A nanobody against a Methanocalculus response regulator

A tyrosine on a strand, flanked by helices, marks the site on this target, a response regulator from Methanocalculus sp. Every structure and every effect on binding described here is computed, not measured.

Target sequence, possibly one domain of the protein: MTANRIWIVEDEAIIALDLKKRLETRGFVISGISDTGVDAIDKIRKHQPNLILMDITLKGDMDGINAGEIIRSEMMIPIIYLTAYSDEQTLERAMITQPYGYISKPFLEEELFSTITTAIREHSMREMGLTGI

Starting nanobody: EVQLVESGGGVVQPGGSLRLSCVASRISSRLLQVAWYRQTPGNQRDWLATITFGGFTNYADSVKGRFTVSRDNAKNTVYLQMNSLRPEDTALYYCRDALLGYWGQGTLVTVSS

A model of the two together, with the target as the first chain:
């Protein structure tokens, strides 16, 4: 019952470290931080966190949604997307990866923590078969 | 372009109840994730509750047990049911979705003796 290991995927280092500090203060464990989608996929395969916070916008050719597609095709780890600015087309792309939710930047702390907690709880219930197959 | 319109605000006595509505247009209910906030003059907006596109809910401690968020996907509407209202609940109430990140004009709730 200690499903609180979070992986952060964010290419702005100051934002990633600030997010790590805030989550750790609230009792989450930050298993790692990736600044590219490719690194995230490789590291998440190895470390198997309980939840991924994924910035939609990442530097390079692979955005967060592309990374999320690959992760969801291989692993049953819940994803919450971080977005600074979104349109309906971008959200429709993201929905194909079946995320547990979205969090808008800049983060409102209580909203962020509540969304993460709900996603972990919902995912745990599905693994135990409490909400169906 | 997505639009959210809040309604249902008004004047109510302490201990009373009020239901706010957030009607969404130009977005599918499958994509709709709504959070409720409130703001008093001179303060930052406080998060109150979120309902995800899958129907899961979370609440701020200050309103847990008194406020309930729900959704009606057929009407593309999210509700905030507010019970046991107190004078400190007097505020401008807003709904927001994850898509735009914009704030509407809100709906005023006044709880007065």

Numbering runs sequentially along each chain, not by an antibody scheme. The tyrosine is target Tyr102, whose backbone hydrogen-bonds to binder Gln33 in CDR1. Binder framework residues Tyr37 and Trp47 cover target Leu108, Glu110, Glu111 and Ser114. Each variant is built on the incumbent, the best design so far, and every swap is in the binder.

Variant 1 is Asn58→Ala in CDR2. The asparagine hydrogen-bonds to target Thr118 and the backbone of Ser114. In the prediction, this variant looks like a worse binder than the incumbent. Its placement is uncertain, but alanine cannot make those side-chain bonds, which probably explains the loss.

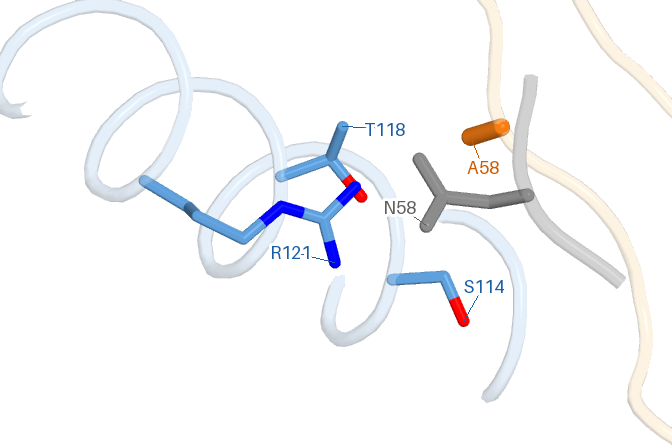
Asn58→Ala, with the old side chain gray, the new one orange, and target Ser114, Thr118 and Arg121 blue. The close-ups each come from a single predicted structure, whose polar contacts are dashed; the text follows the consensus of the predictions, so the two can differ.

Variant 2 combines Thr57→Glu in CDR2 with Ala98→Leu and Leu99→Gln in CDR3. Thr57 grazes target Thr118, Ala98 lies near target Thr83, Tyr102 and Ser104, and Leu99 rests against target Leu91. The computed call: far worse. No reliable arrangement emerges. A polar amide may suit target Leu91 poorly, though any of the swaps could be responsible.

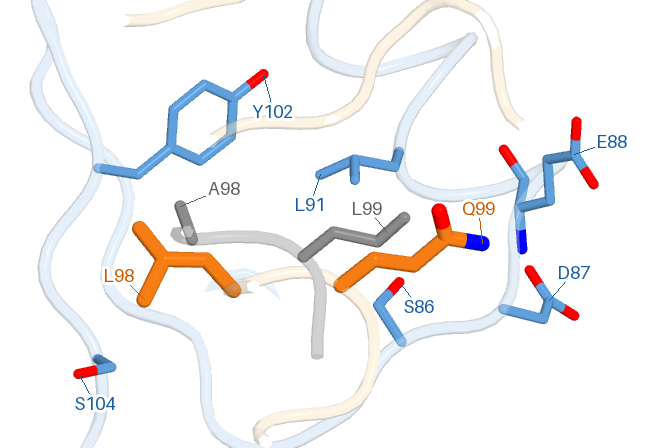
Leu99→Gln and Ala98→Leu near target Leu91, Tyr102 and Ser104.

Variant 3 pairs Asp97→Tyr with Leu99→Phe in CDR3, where the old residues brush target Ser104 and lean on target Leu91, respectively. Note: the pair is expected to weaken the complex. The binder has no dependable placement, so contacts cannot show whether one ring or both are at fault.

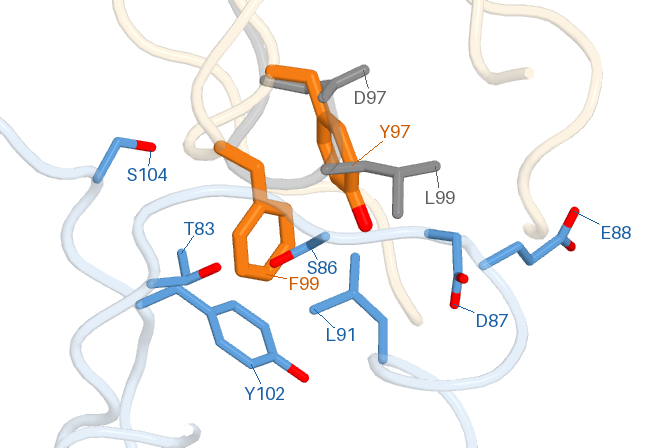
Leu99→Phe and Asp97→Tyr, laid onto the earlier design's pose, near target Leu91, Tyr102 and Ser104.

Variant 4 makes Thr52→Arg and Asn58→Gly in CDR2. Thr52 just reaches target Tyr100, while Asn58 bonds to target Ser114 and Thr118. If the binder takes on both, its engagement is predicted to be severely impaired. The geometry is unresolved. Losing the asparagine may again matter, and the long, charged arginine may add to the cost.

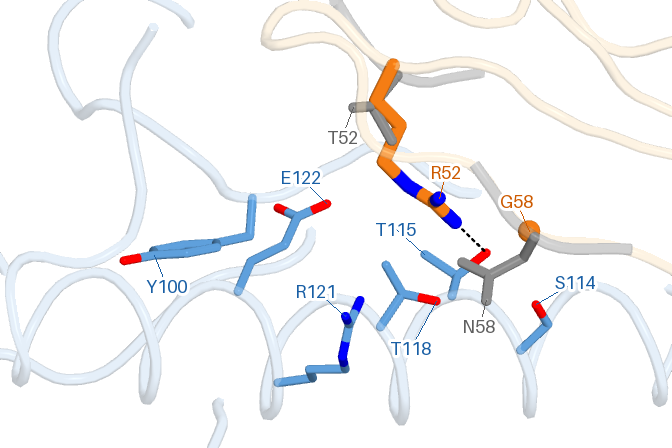
Thr52→Arg and Asn58→Gly near target Tyr100, Ser114 and Thr118.

Variant 5 spans the three loops with Leu31→Asn, Phe56→Tyr and Leu99→Lys. Leu31 lies against target Glu88, Leu91, Glu92 and Met95, Phe56 against target Glu122, and Leu99 against target Leu91. The variant is modelled to associate far less readily than the incumbent. It cannot be placed with confidence. Plausibly, two polar replacements leave the greasy patch around target Leu91 without a partner.

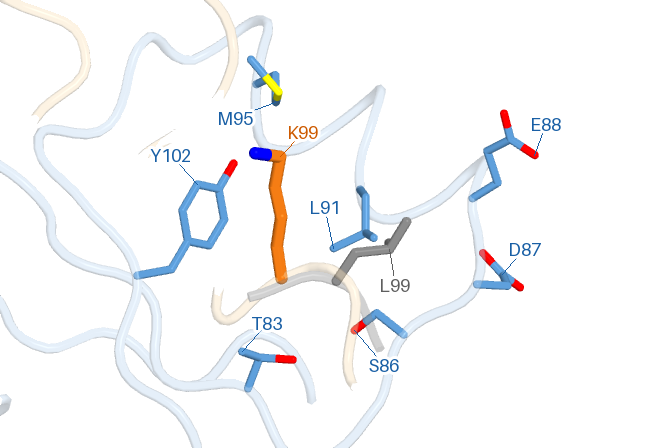
Leu99→Lys near target Leu91, Met95 and Tyr102.

Variant 6 is Leu31→Ile alone, at the CDR1 contact with the target helix bearing Leu91 and Met95. As modelled, it looks like neither a better nor a worse binder, and the starting design stays. Ile31 holds no steady contact, while the backbone of binder Thr57 gains a hydrogen bond to target Arg121. The leucine's contacts seem dispensable, or offset elsewhere.

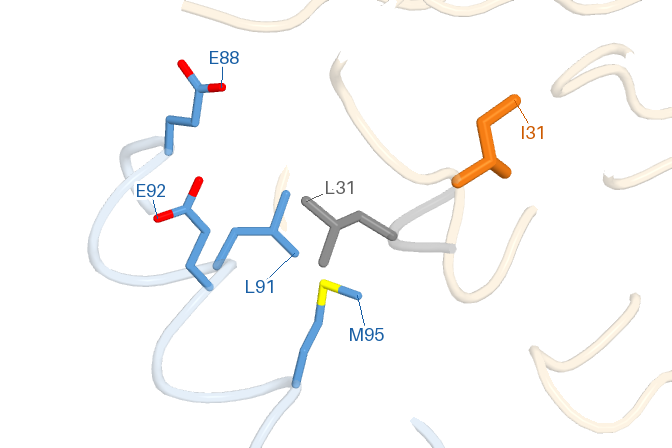
Leu31→Ile with target Glu88, Leu91, Glu92 and Met95.

Variant 7 brings Ser28→Thr in CDR1 together with Thr52→Phe and Leu99→Phe. Ser28 skims target Glu88, Thr52 skims target Tyr100, and Leu99 meets target Leu91. The computed call: better, making this the incumbent. Phe52 lies on target Thr115 and Thr118. Phe99 nestles among target Ile56, Ser86, Thr90, Leu91 and Tyr102, and its backbone bonds to target Thr83. Thr28 has no lasting contact, and binder Phe53 leaves target Met95 and Pro99. The new rings probably help by burying more surface, though neither is isolated here. Phe99 also appears in variant 3, so its company evidently matters.

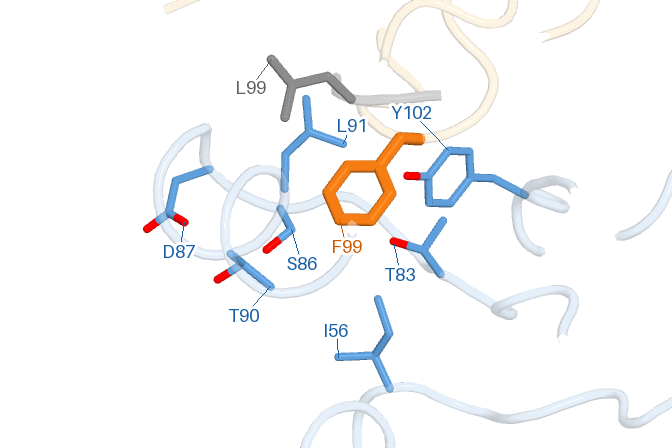
Leu99→Phe among target Ile56, Ser86, Thr90, Leu91 and Tyr102.

Variant 8 is Phe52→Val, replacing the ring over target Thr115 and Thr118. Note: this swap is expected to weaken the complex greatly. Valine reaches only Thr118. New hydrogen bonds appear elsewhere, but the framework loses packing with target Leu108 and Glu111. A small hydrophobe is apparently too short to span this helix face.

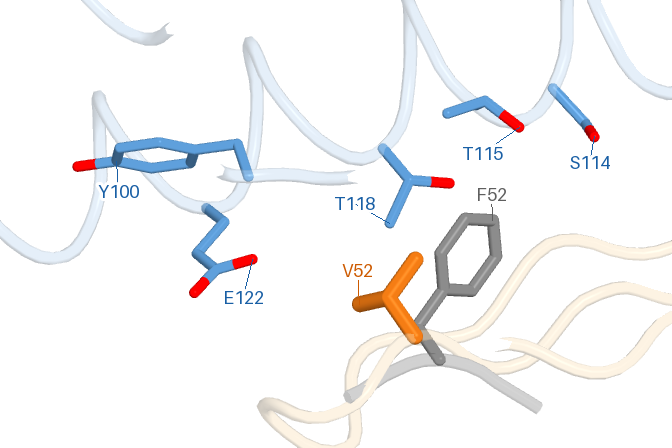
Phe52→Val near target Tyr100, Thr115 and Thr118.

Variant 9 changes CDR1 with Arg26→Asn and Gln33→Asn. Arg26 grazes target Glu88, while Gln33 rests on target Tyr102 and bonds to its backbone. If the binder takes on these swaps, its predicted engagement falls sharply. No trustworthy pose results. Asparagine keeps the amide but is one carbon shorter than glutamine, so it may fail to reach the strand.

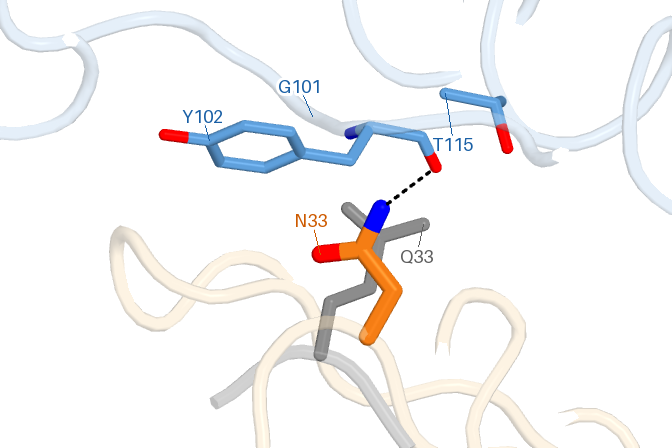
Gln33→Asn with target Gly101, Tyr102 and Thr115.

Variant 10 is Phe99→Ser with Leu100→Ile in CDR3. Phe99 fills the hollow by target Leu91 and Tyr102, and Leu100 brushes target Tyr85 and Ser86. This variant is predicted to associate less readily than the incumbent. The binder shifts, Ser99 keeps only target Tyr102, Ile100 skims target Ser104, and the framework loses contacts with target Glu111. Emptying the hollow is the likeliest cost.

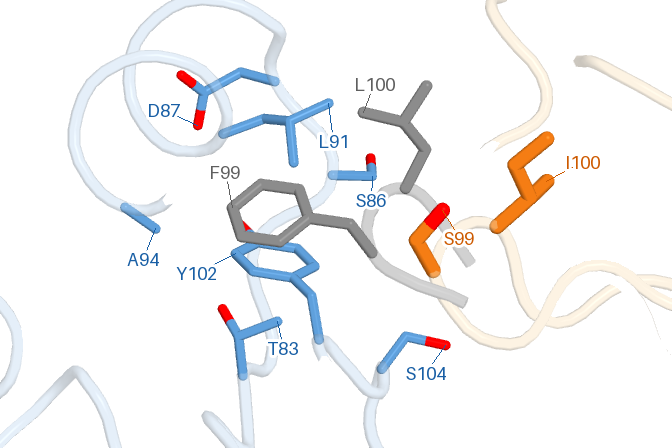
Phe99→Ser and Leu100→Ile near target Leu91, Tyr102 and Ser104.

Variant 11 is Phe56→Glu in CDR2, where the ring lies along target Thr118 and Glu122. By computation, it looks like a worse binder than the incumbent. Glu56 retains only a glancing contact with target Thr118. The swap removes a broad nonpolar face and brings an acid near target Glu122, and both probably hurt.

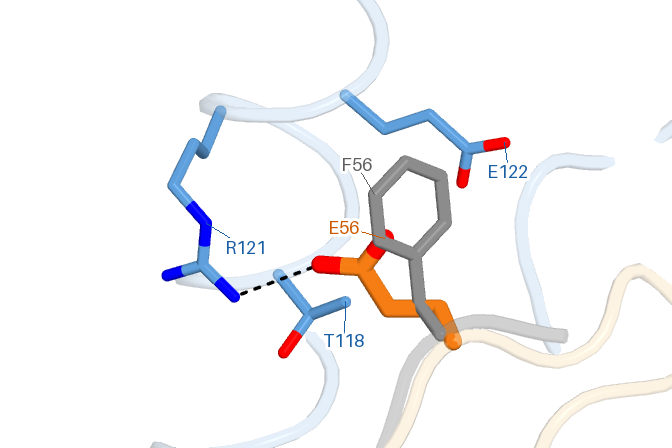
Phe56→Glu with target Thr118, Arg121 and Glu122.

Variant 12 pairs Phe52→Ala with Phe56→Ile. Between them, the rings cover target Thr115, Thr118 and Glu122. The predicted call: far worse. Ile56 still meets target Thr118 and Glu122, whereas Ala52 has no stable partner. That points to position 52, in agreement with the valine result.

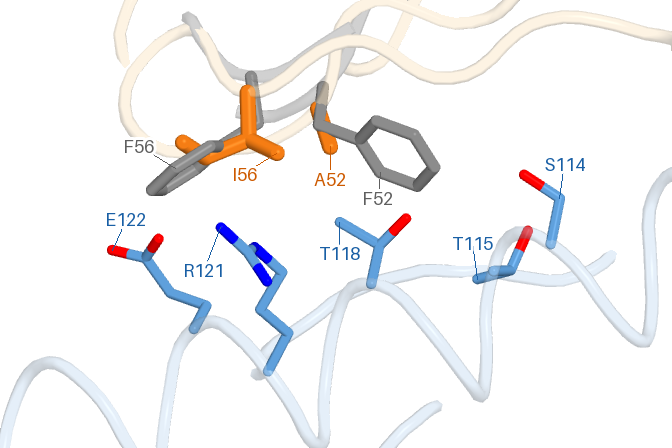
Phe56→Ile and Phe52→Ala near target Thr115, Thr118 and Glu122.

Variant 13 is Phe53→Met in CDR2. In the incumbent, this ring has no consistent contact with the target. Note: the swap is expected to strengthen the complex, and it is carried forward. Met53 lightly touches target Pro99 and Tyr102. Binder Phe56 gains target Met125, and the backbone of binder Thr57 bonds to target Arg121. A slimmer, flexible side chain may let the loop settle.

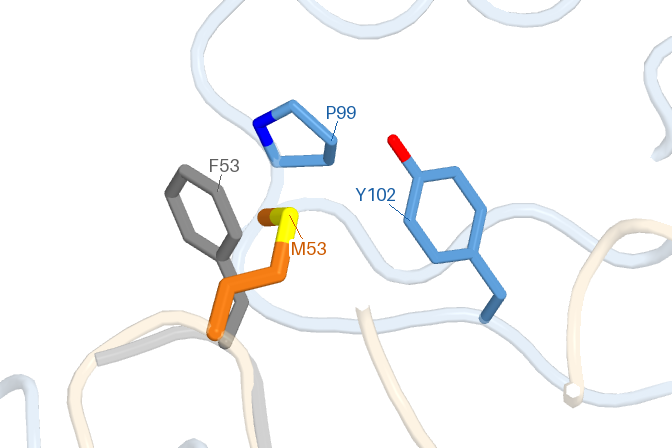
Phe53→Met with target Pro99 and Tyr102.

Variant 14 combines Thr57→Val, Arg96→Lys and Phe99→Tyr. Thr57 has its backbone bond to target Arg121, Arg96 in CDR3 grazes target Ser104 and Lys105, and Phe99 occupies the hollow. If the binder takes on all three, its engagement is expected to be badly impaired. Lys96 gains a hydrogen bond to target Ser104 and a salt bridge to Glu111, but Val57 loses contact. Tyr99 bonds to the backbone of target Leu91 while giving up Ile56, Ser86 and Thr90. Its hydroxyl may keep the ring from seating, and the added polar bonds apparently do not compensate.

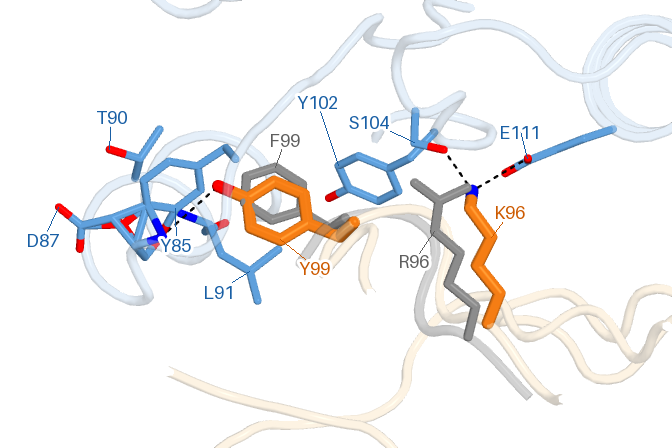
Phe99→Tyr and Arg96→Lys near target Leu91, Tyr102, Ser104 and Glu111.

Variant 15 is Leu31→Met with Arg96→Val. Leu31 now has no steady partner, and Arg96 only skims target Ser104 and Lys105. The variant is modelled to associate more readily and becomes the incumbent. Met31 makes no lasting contact, and Val96 just reaches target Tyr85. Binder Gln33 and Phe52 close on target Gly101, and the backbone of binder Asp61 bonds to target Glu110, while CDR2 sheds contacts with target Thr118, Arg121 and Met125. This exchange does not clearly explain the gain.

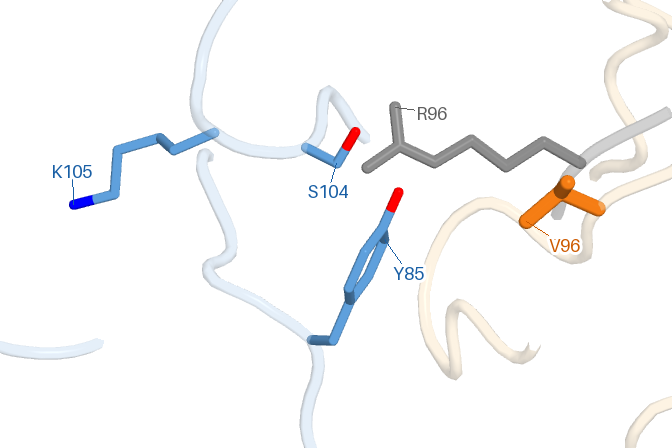
Arg96→Val with target Tyr85, Ser104 and Lys105.

Variant 16 makes Thr28→Pro and Met53→Phe. Thr28 has no regular contact, and Met53 now rests on target Tyr102. In the prediction, this looks like a far worse binder than the incumbent. Pro28 gains no steady contact, while Phe53 lands on target Thr115 and Thr118, the helix face used by binder Phe52. CDR2 may be displaced, though proline could also distort CDR1.

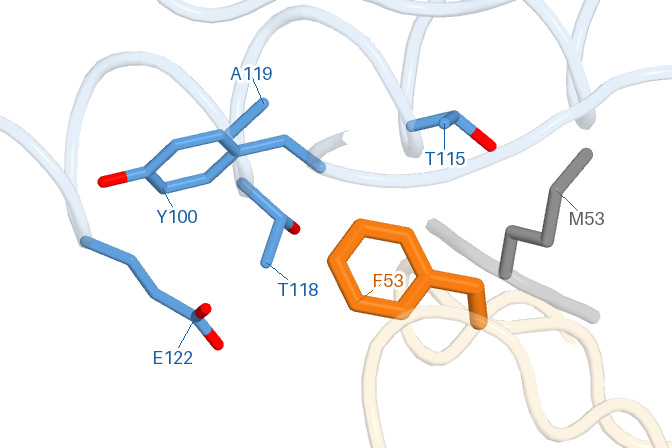
Met53→Phe, with the old binder laid onto the new pose, near target Tyr100, Thr115 and Thr118.

Variant 17 combines Gln33→Leu, Met53→Phe and Gly101→Ser. Gln33 and Met53 both meet target Tyr102, and binder Gly101 in CDR3 brushes target Tyr85. The computed call: far worse. The pose is too uncertain to read. Leucine cannot supply the glutamine's hydrogen bond, a plausible cause, but the returning Phe53 is also suspect.

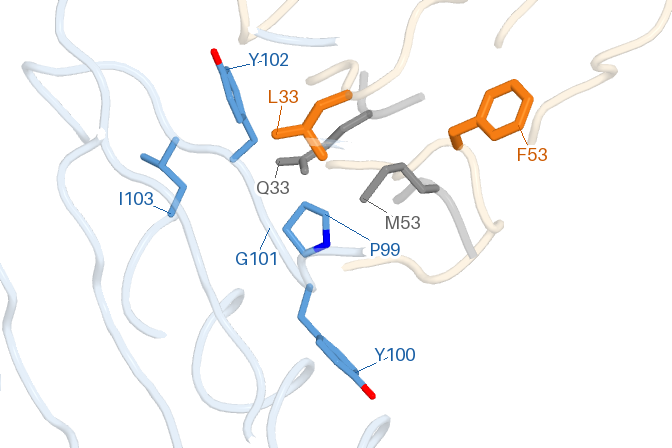
Gln33→Leu and Met53→Phe near target Pro99, Gly101 and Tyr102.

Variant 18 pairs Asn58→Ser with Ala98→Phe. Asn58 hydrogen-bonds to target Ser114, and Ala98 sits lightly by target Thr83, Tyr85, Tyr102 and Ser104. Note: the pair is expected to weaken the complex greatly. Ser58 touches target Ser114 and Thr118 without a hydrogen bond. Phe98 spreads over target Thr83, Leu91, Tyr102, Ile103 and Ser104, but the binder shifts and its Phe99 loses target Ile56. The added ring may lever its neighbour partly out of the hollow.

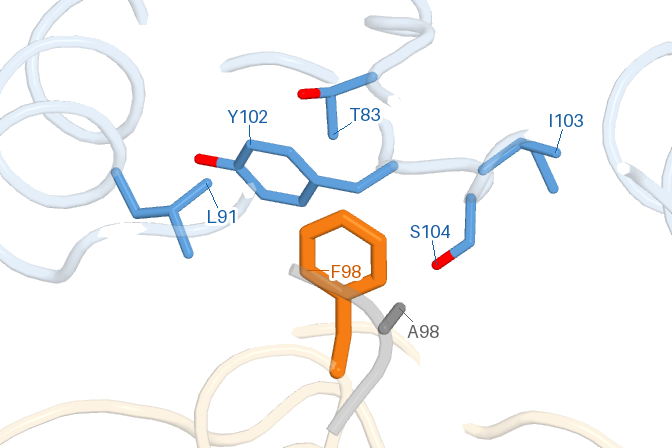
Ala98→Phe with target Thr83, Leu91, Tyr102, Ile103 and Ser104.

The best design overall is variant 15, carrying Ser28→Thr, Leu31→Met, Thr52→Phe, Phe53→Met, Arg96→Val and Leu99→Phe. It is predicted to bind far better than the start, and its interface is modelled with confidence.

Final sequence: EVQLVESGGGVVQPGGSLRLSCVASRITSRMLQVAWYRQTPGNQRDWLATIFMGGFTNYADSVKGRFTVSRDNAKNTVYLQMNSLRPEDTALYYCVDAFLGYWGQGTLVTVSS

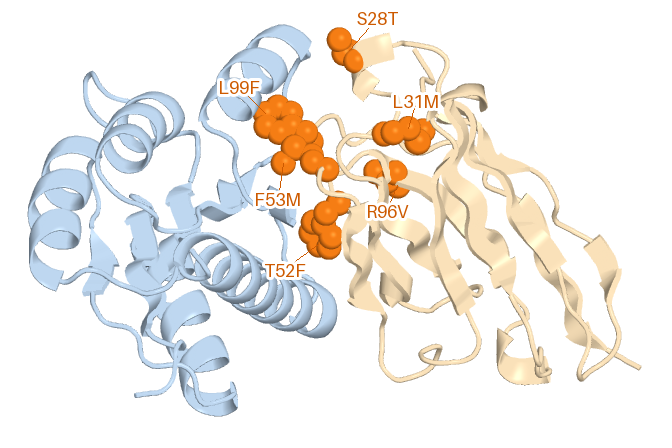
The whole final complex, with the target pale blue, the binder pale orange, and side chains that differ from the start as orange spheres.

For this target, the predictions favor aromatic contacts on either side of the Tyr102 strand. Binder position 99 suits phenylalanine, reaching into the hollow lined by target Ile56, Leu91 and Tyr102. Position 52 wants a large ring by target Gly101 and Thr115, and position 56 a nonpolar face along target Tyr100, Thr118 and Glu122. Position 53 does better with methionine than with another phenylalanine.

The favored designs also keep two binder amides, Gln33 for the backbone of target Tyr102 and Asn58 for target Ser114. Framework Tyr37 and Trp47 cover the region around target Glu111, although no swap tests them directly.

Single swaps argue against valine at binder position 52, an acid at 56 and alanine at 58. Combined swaps argue, less certainly, against polar side chains at 99, bulk at 98 and replacing Gln33. Extra contacts, even a salt bridge, bring no predicted benefit in the variants where the ring at 99 slips from its seat.